A helical methionine lay in the middle of the binding site, with hydrophobic neighbours to one side and a stretch of acidic residues to the other. It belonged to the target, a carrier domain-containing protein from Alphaproteobacteria, of which this sequence may be a single domain. The binder was a nanobody (VHH) of 124 residues.

Target sequence: MPRLTTRLDVIREICHHLAPYQAGERPIIGATVIAKDLTIDSLAIMDMVMELEDRFDVSIPMNVVAEIHTVDQLADTILDLRAKR

Starting nanobody: AVQLQASGGGFVQPGGSLRLSCAASGFTFRDYHMGWFRQAPGKEREFVSYIYPRGGRTYYEDSVKGRFTISRDNSKNTVYLQMNSLRAEDTATYYCAAAGLVIRGGRLFMEQYWGQGTQVTVSS

Here is the predicted structure of the unmutated complex.
């Protein structure tokens, strides 16, 4: 039975995975630029993407991942991909 | 220079098996996703299988699930495709590819490499 996925659900999951990489005391928010504002490397980003694909039952092509910059953009991408199933 | 050299193709009867290999050089193999794609004459290239750099997670196109197995040996910089229960519709040129993400100046970039193909022909 499919569950309704809200934007808040997606953002909360993304922020959960990003929490270990917080730089200083800056909060992780929708506008956070993942590769710039955090202490995360590309392998950790791909590990997070893999977990998000499993959690939300989507497939995110790597060329699409490379165009994503912010938490908001990643969340919107996941929601868009779920809608296109 | 980056090189991906696919091999192991050939002629086989329906129901047969082949094992493709793709030897890689010129990049840090263990950090790259590896994949197999195929293209039949007159058709668009299609995804076959993909394997993550670590942990061994794999993905398959629906028509090959249960018949094809992707694997990698990071000590040999090589990715494999074991193809079982081959069908005429599996006839194609098979290409290996590598893809990775890099961060430059706070932005993500995709690095992608393709090998030359190896021919698989399944016919009675």
């Amino acid at each position: 039975m499919p569950r309704l996925t809200t934007r808040l659900d997606v953002i909360r999951e993304i922020c959960h995975h990003l929490a270990p990489y917080q730089a200083g005391e800056r909060p992780i928010i929708g506008a956070t630029v993942i590769a710039k504002d955090l202490t995360i490397d590309s392998l950790a980003i791909m590990d997070m993407v893999m977990e998000l694909e499993d959690r939300f039952d989507v497939s995110i092509p790597m060329n699409v991942v490379a165009e994503i910059h912010t938490v908001d953009q990643l969340a919107d991408t996941i929601l868009d991909l779920r809608a296109k199933r | 220079a980056v090189q991906l050299q696919a091999s192991g193709g050939g002629f086989v009867q329906p129901g047969g098996s082949l094992r493709l290999s793709c030897a890689a050089s010129g990049f840090t193999f263990r950090d790259y996703h590896m994949g197999w794609f195929r293209q039949a004459p007159g058709k668009e290239r299609e995804f076959v299988s993909y394997i993550y750099p670590r942990g061994g997670r794999t993905y398959y196109e629906d028509s090959v699930k249960g018949r094809f197995t992707i694997s990698r040996d990071n000590s040999k910089n090589t990715v494999y495709l074991q193809m079982n229960s081959l069908r005429a519709e599996d006839t194609a040129t098979y290409y290996c590819a590598a893809a990775g993400l890099v961060i430059r100046g706070g932005r993500l970039f995709m690095e992608q490499y393709w090998g030359q193909g190896t021919q698989v022909t399944v016919s009675s």

Residues are numbered sequentially along each chain, not by an antibody scheme. Nothing here was measured: the structures and all effects on binding were computed, and are at best plausible estimates.

In the starting model that methionine, Met46, was covered by the binder's His33 (CDR1) and Leu101 (CDR3). CDR2 faced the acidic stretch, with Tyr52 hydrogen-bonded to the target's Glu53, and Arg54 and Arg57 forming salt bridges to its Asp47 and Asp54. Further along CDR3, Ile103, Leu108 and Met110 added hydrophobic side chains to the interface.

## Variant 1: I103T

The CDR3 mutation I103T was predicted to impair binding. Isoleucine had rested against the target's Ala35, Asp41 and Ser42. Threonine is also branched, but smaller and polar, so it may have covered that surface less well. The variant could not be placed reliably on the target, leaving its contacts unknown.

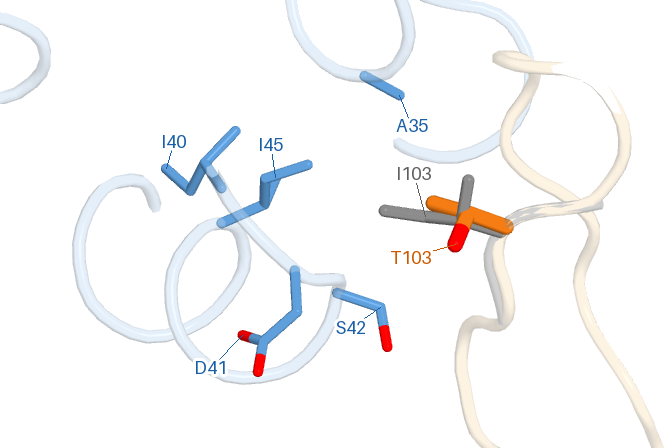
I103T, with the old side chain in gray, the new one in orange, and target residues including Ala35, Asp41 and Ser42 in blue. These views use one predicted model apiece and draw its polar contacts as dashes; the text counts only contacts that most of the models share.

## Variant 2: Y52N/I103H

With Y52N in CDR2 and I103H in CDR3, the nanobody was expected to be a far weaker binder than the starting design. It gave up both the isoleucine and the tyrosine that had lain on the target's Met50 and bonded to Glu53. No trustworthy model of the complex emerged, and the loss could not be divided between the two mutations.

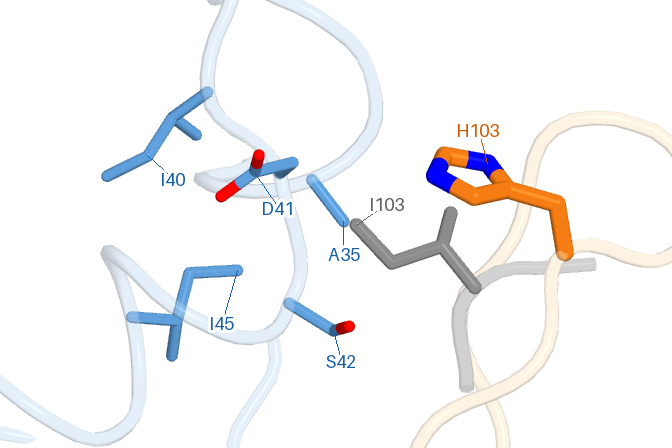
I103H beside the target's Ala35, Asp41, Ser42 and Ile45.

## Variant 3: Y52F

Y52F was inferior to the starting design by the score. Phenylalanine retains the ring that had met the target's Met50 and lacks only the hydroxyl that had reached Glu53. This suggested that the hydroxyl mattered, although the variant's position on the target was too uncertain to show how.

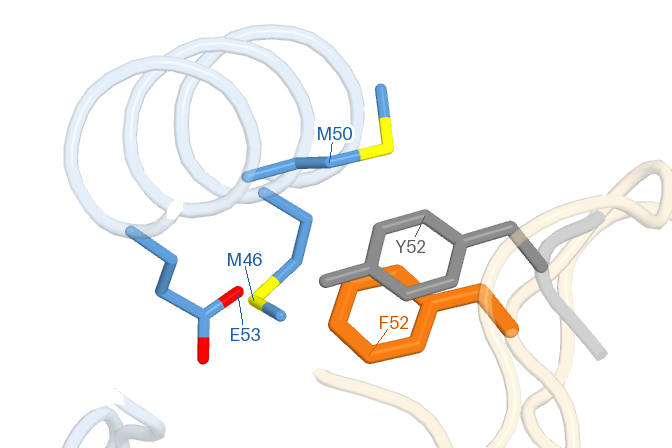
Y52F with the target's Met46, Met50 and Glu53.

## Variant 4: P53V

P53V, in CDR2, was predicted to improve binding, and this variant became the running best. Proline had made no consistent contact, whereas valine settled against the target's Leu43 and Met46. A small branched hydrocarbon suits these two nonpolar side chains, and burying more of their surface probably accounted for the gain.

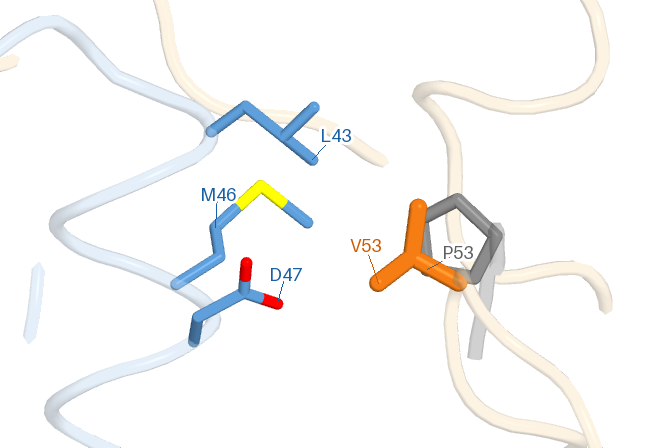
P53V next to the target's Leu43, Met46 and Asp47.

## Variant 5: R107A/L108W

The CDR3 pair R107A/L108W gave a variant expected to bind more weakly than the running best. Position 107 only grazed the target's Ala35 and His69, as either arginine or alanine. Tryptophan kept the leucine's contacts with the target's Ile45 and Ala66, added Ile34 and Ile68, and hydrogen-bonded to the backbone of Val65 and Ile68. Meanwhile the binder's Leu101 traded the target's Ala66 for Ile45. The large ring may have disturbed the seating of the loop, but neither mutation was tested alone.

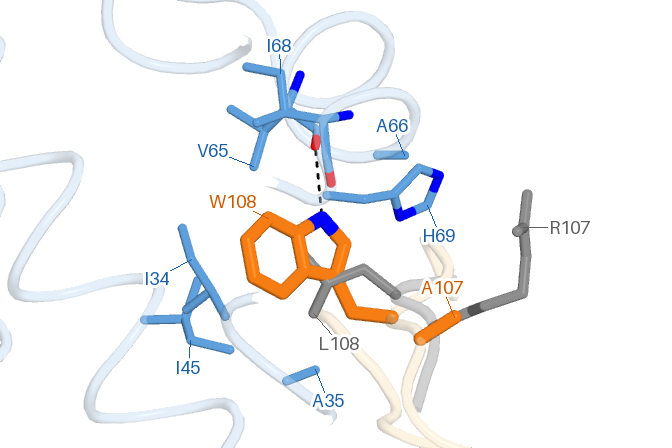
R107A/L108W among the target's Ile34, Ile45, Val65, Ala66, Ile68 and His69.

## Variant 6: D31N

D31N, in CDR1, was superior by the score and joined P53V in the running best. Aspartate and asparagine both only brushed the target's Leu43 and Met46, so the contacts did not explain the gain. Removing a negative charge may have eased the approach to a site with several acidic residues.

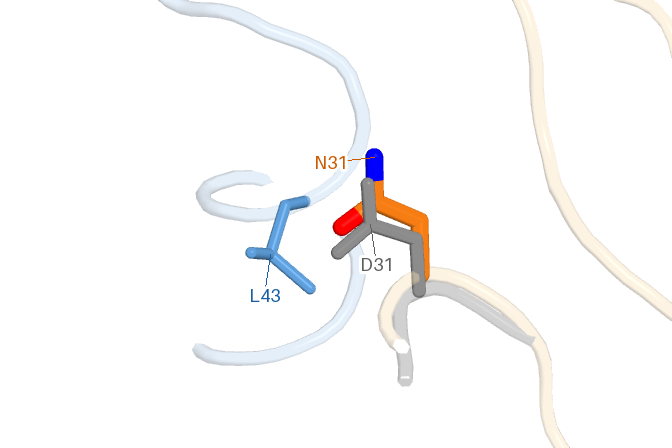
D31N near the target's Leu43.

## Variant 7: G106W/L108W

Placing two tryptophans in CDR3 with G106W/L108W was predicted to impair binding. Glycine had hardly reached the target, while Trp106 lay against its Lys36 and His69. Trp108 again extended to the target's Ile34 and Ile68 and bonded to the Val65 backbone. Among other shifts, the binder's Ile103 left the target's Ala35 and met Ile45. Both variants with Trp108 thus gained contacts yet lost ground, hinting that it was too bulky without isolating it as the cause.

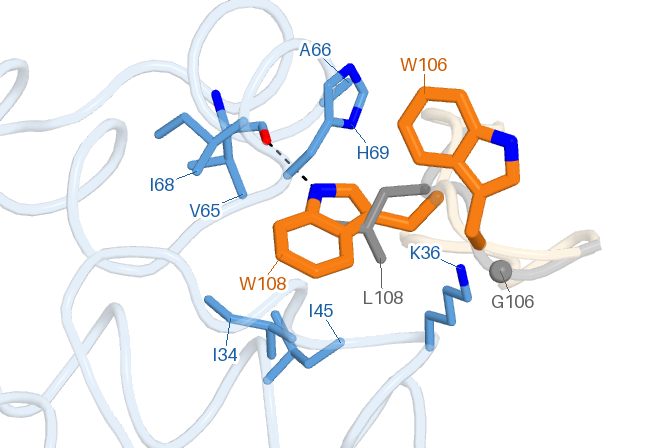
G106W/L108W with the target's Ile34, Lys36, Val65, Ile68 and His69.

## Variant 8: H33N

The CDR1 mutation H33N left predicted binding about the same and was not adopted. Histidine had leaned on the target's Met46 and Met62, which the smaller asparagine scarcely reached, and the binder's Leu108 lost contact with the target's Ala35. The histidine ring apparently contributed little overall despite its central position.

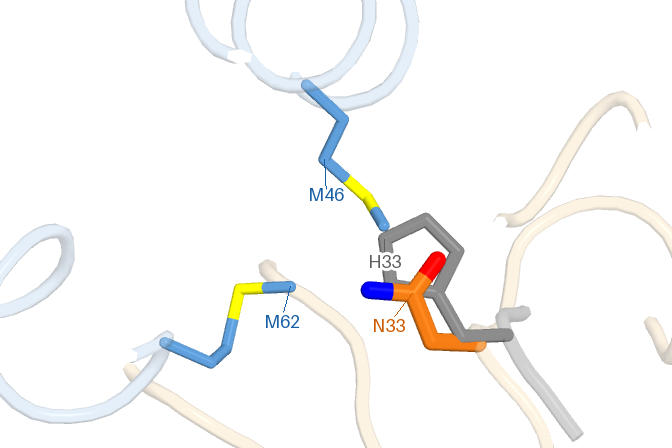
H33N facing the target's Met46 and Met62.

## Variant 9: Y52G/R57P

Y52G/R57P, both in CDR2, was far inferior to the running best by the score. Glycine left almost nothing of the tyrosine's contact with the target's Met50. Proline still touched that methionine, as the binder's His33 now did, but could not replace the salt bridge to the target's Asp54. The missing ring and charge were likely causes, and a flexible glycine and a rigid proline could also have altered the loop's shape.

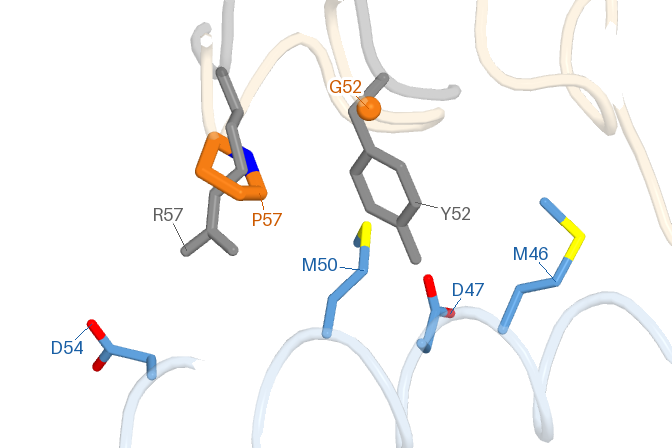
Y52G/R57P alongside the target's Met46, Asp47, Met50 and Asp54.

## Variant 10: R57K

R57K was roughly level by the score, so the running best kept its arginine. Lysine preserved both the contact with the target's Met50 and the salt bridge to Asp54. A long side chain ending in a positive charge seemed to be sufficient here.

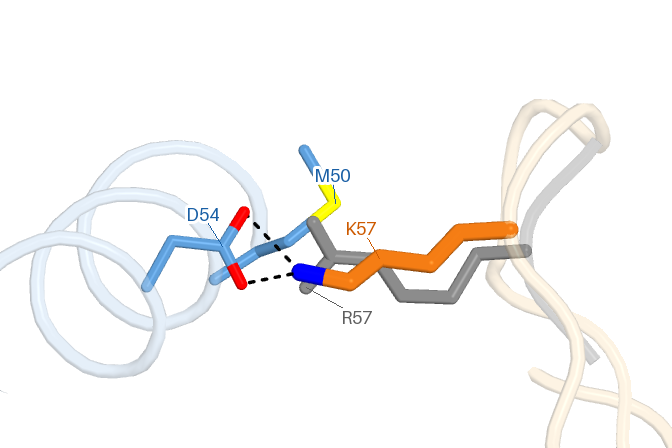
R57K with the target's Met50 and Asp54.

## Variant 11: N31W/Y52K

Combining N31W in CDR1 with Y52K in CDR2 was expected to make a weaker binder. Tryptophan made fuller contact with the target's Leu43 than asparagine had. Lysine formed a salt bridge to the target's Glu53 but gave up Met50, which also lost the binder's Arg57 while gaining Val53. A charge pair may have been a poor substitute for the tyrosine ring, though Trp31 could have shared the blame.

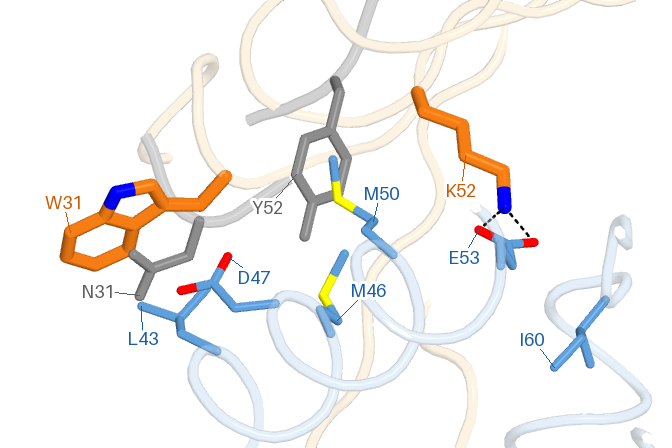
N31W/Y52K near the target's Leu43, Met46, Met50 and Glu53.

## Variant 12: L101W

L101W, in CDR3, was predicted to impair binding severely. Leucine had sat among the target's Met46, Met62 and Ala66, with its backbone hydrogen-bonded to Ser42. Tryptophan kept that bond, reached the target's Ile45, Val49 and Val65, and bonded to the Met62 backbone, but lost Ala66. Its neighbours also suffered: the binder's Ile103 came off the target's Ser42, and Leu108 came off Ala35 and Ala66. The ring probably fitted only by displacing the rest of CDR3.

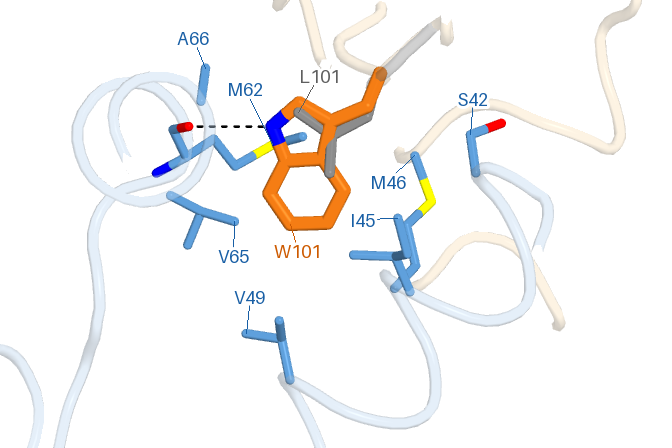
L101W amid the target's Ile45, Met46, Val49, Met62, Val65 and Ala66.

## Variant 13: H33N/A99K

H33N/A99K was expected to yield a stronger binder, and both mutations entered the running best. Asn33 again made only marginal contact with the target's Met46 and Met62. In CDR3, lysine lay against the target's Met62, which alanine had only skimmed. Since H33N alone had made little difference to the same design, the gain pointed to A99K, at least alongside Asn33. Lysine's hydrocarbon stem can cover a methionine, and its charge may have suited the acidic target, although no salt bridge appeared.

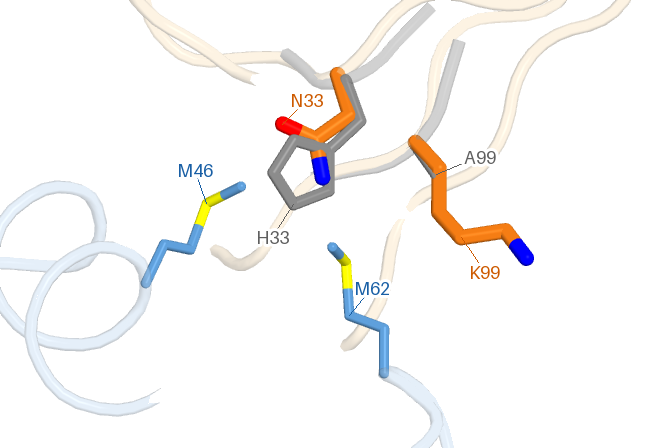
H33N/A99K beside the target's Met46 and Met62.

## Variant 14: N31D/K99A

N31D/K99A, which restored two starting residues, was inferior by the score. Alanine lost the lysine's contact with the target's Met62, while position 31 stayed at the fringe of the target's Leu43 and Met46. Both mutations also made the binder more negative. The result agreed with the earlier gains at these positions, without separating their contributions.

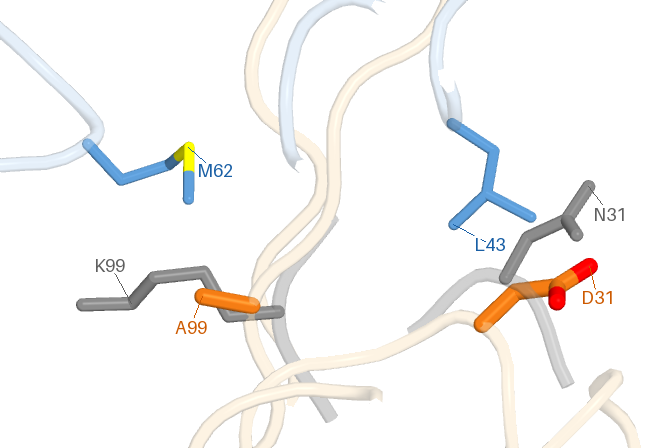
N31D/K99A with the target's Leu43 and Met62.

## Variant 15: I103R

The I103R variant was expected to be a much weaker binder. Arginine stayed against the target's Ala35, hydrogen-bonded to its backbone and made a backbone hydrogen bond to Ser42, but lacked the isoleucine's close fit against Asp41 and Ser42. Taken with I103T, this suggested that the spot favored a nonpolar side chain, and that new hydrogen bonds did not repay the cost of partly burying a charge.

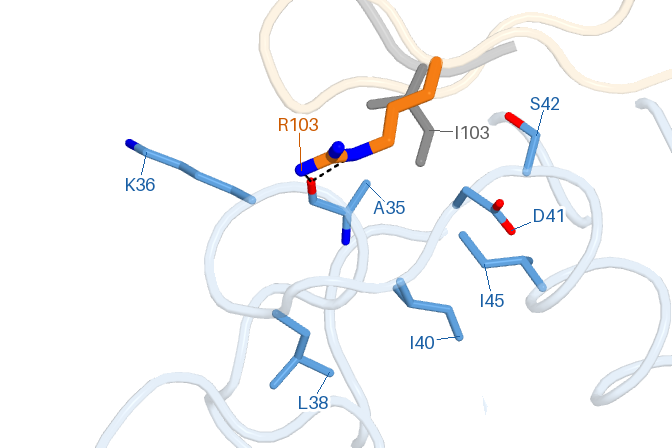
I103R among the target's Ala35, Lys36, Asp41 and Ser42.

## Variant 16: L101I/V102T

The adjacent CDR3 mutations L101I/V102T were predicted to improve binding and were carried forward. Isoleucine kept the backbone bond to the target's Ser42 and the contacts with Met46, Met62 and Ala66, while adding Ile45 and Val65. Threonine, like valine, only grazed that serine. Elsewhere the binder's Asn33 met the target's Met46, Tyr52 regained its bond to Glu53 and Arg57 pressed against Asp54, although Ile103 lost Ser42. A better fit in the hydrophobic patch was a plausible reason, but the two mutations were not tested separately.

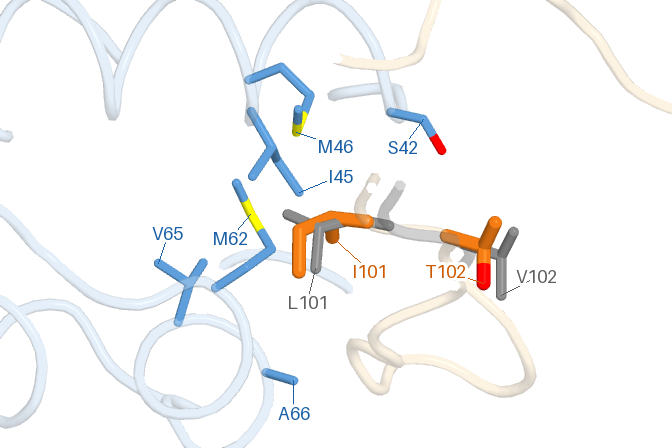
L101I/V102T with the target's Ser42, Ile45, Met46, Met62, Val65 and Ala66.

## The final design

The best design overall carried D31N/H33N/P53V/A99K/L101I/V102T. It was far superior to the starting nanobody by the score, and its interface was predicted with confidence.

Final sequence: AVQLQASGGGFVQPGGSLRLSCAASGFTFRNYNMGWFRQAPGKEREFVSYIYVRGGRTYYEDSVKGRFTISRDNSKNTVYLQMNSLRAEDTATYYCAAKGITIRGGRLFMEQYWGQGTQVTVSS

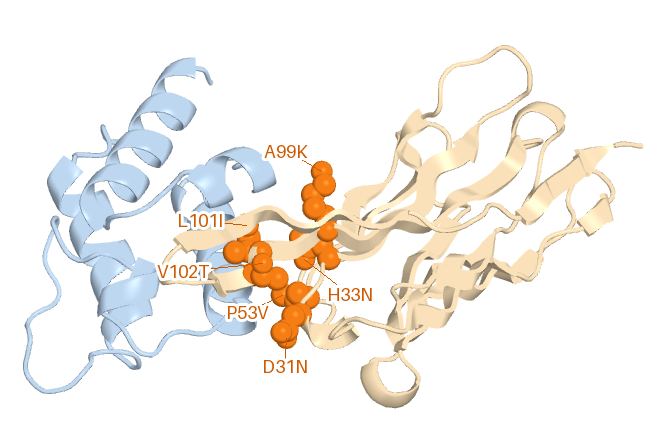
The final complex, with the target in pale blue, the binder in pale orange and the side chains that differ from the start as orange spheres.

## What the target favored

The predictions favored medium-sized aliphatic side chains in CDR3: Ile101 on the target's Ile45, Met46, Met62, Val65 and Ala66, with Ile103 and Leu108 covering its Ala35 and Ile45. The binder's Lys99 added contact with the target's Met62.

In CDR2 they favored tyrosine at 52, offering a ring to the target's Met50 and a hydroxyl to Glu53, valine at 53 for its Leu43 and Met46, and arginine or lysine at 57 for its Asp54. In CDR1, neutral asparagine was preferred to aspartate at 31. The binder's Arg54 and Met110 remained in the interface, against the target's Asp47 and Met62 respectively, but were never varied.

The predictions argued against polar or charged residues at binder position 103, replacing Tyr52, and tryptophan at 101 or, less certainly, 108. They tended to reward added contact when it came from a side chain slim enough to leave most of the surrounding fit intact.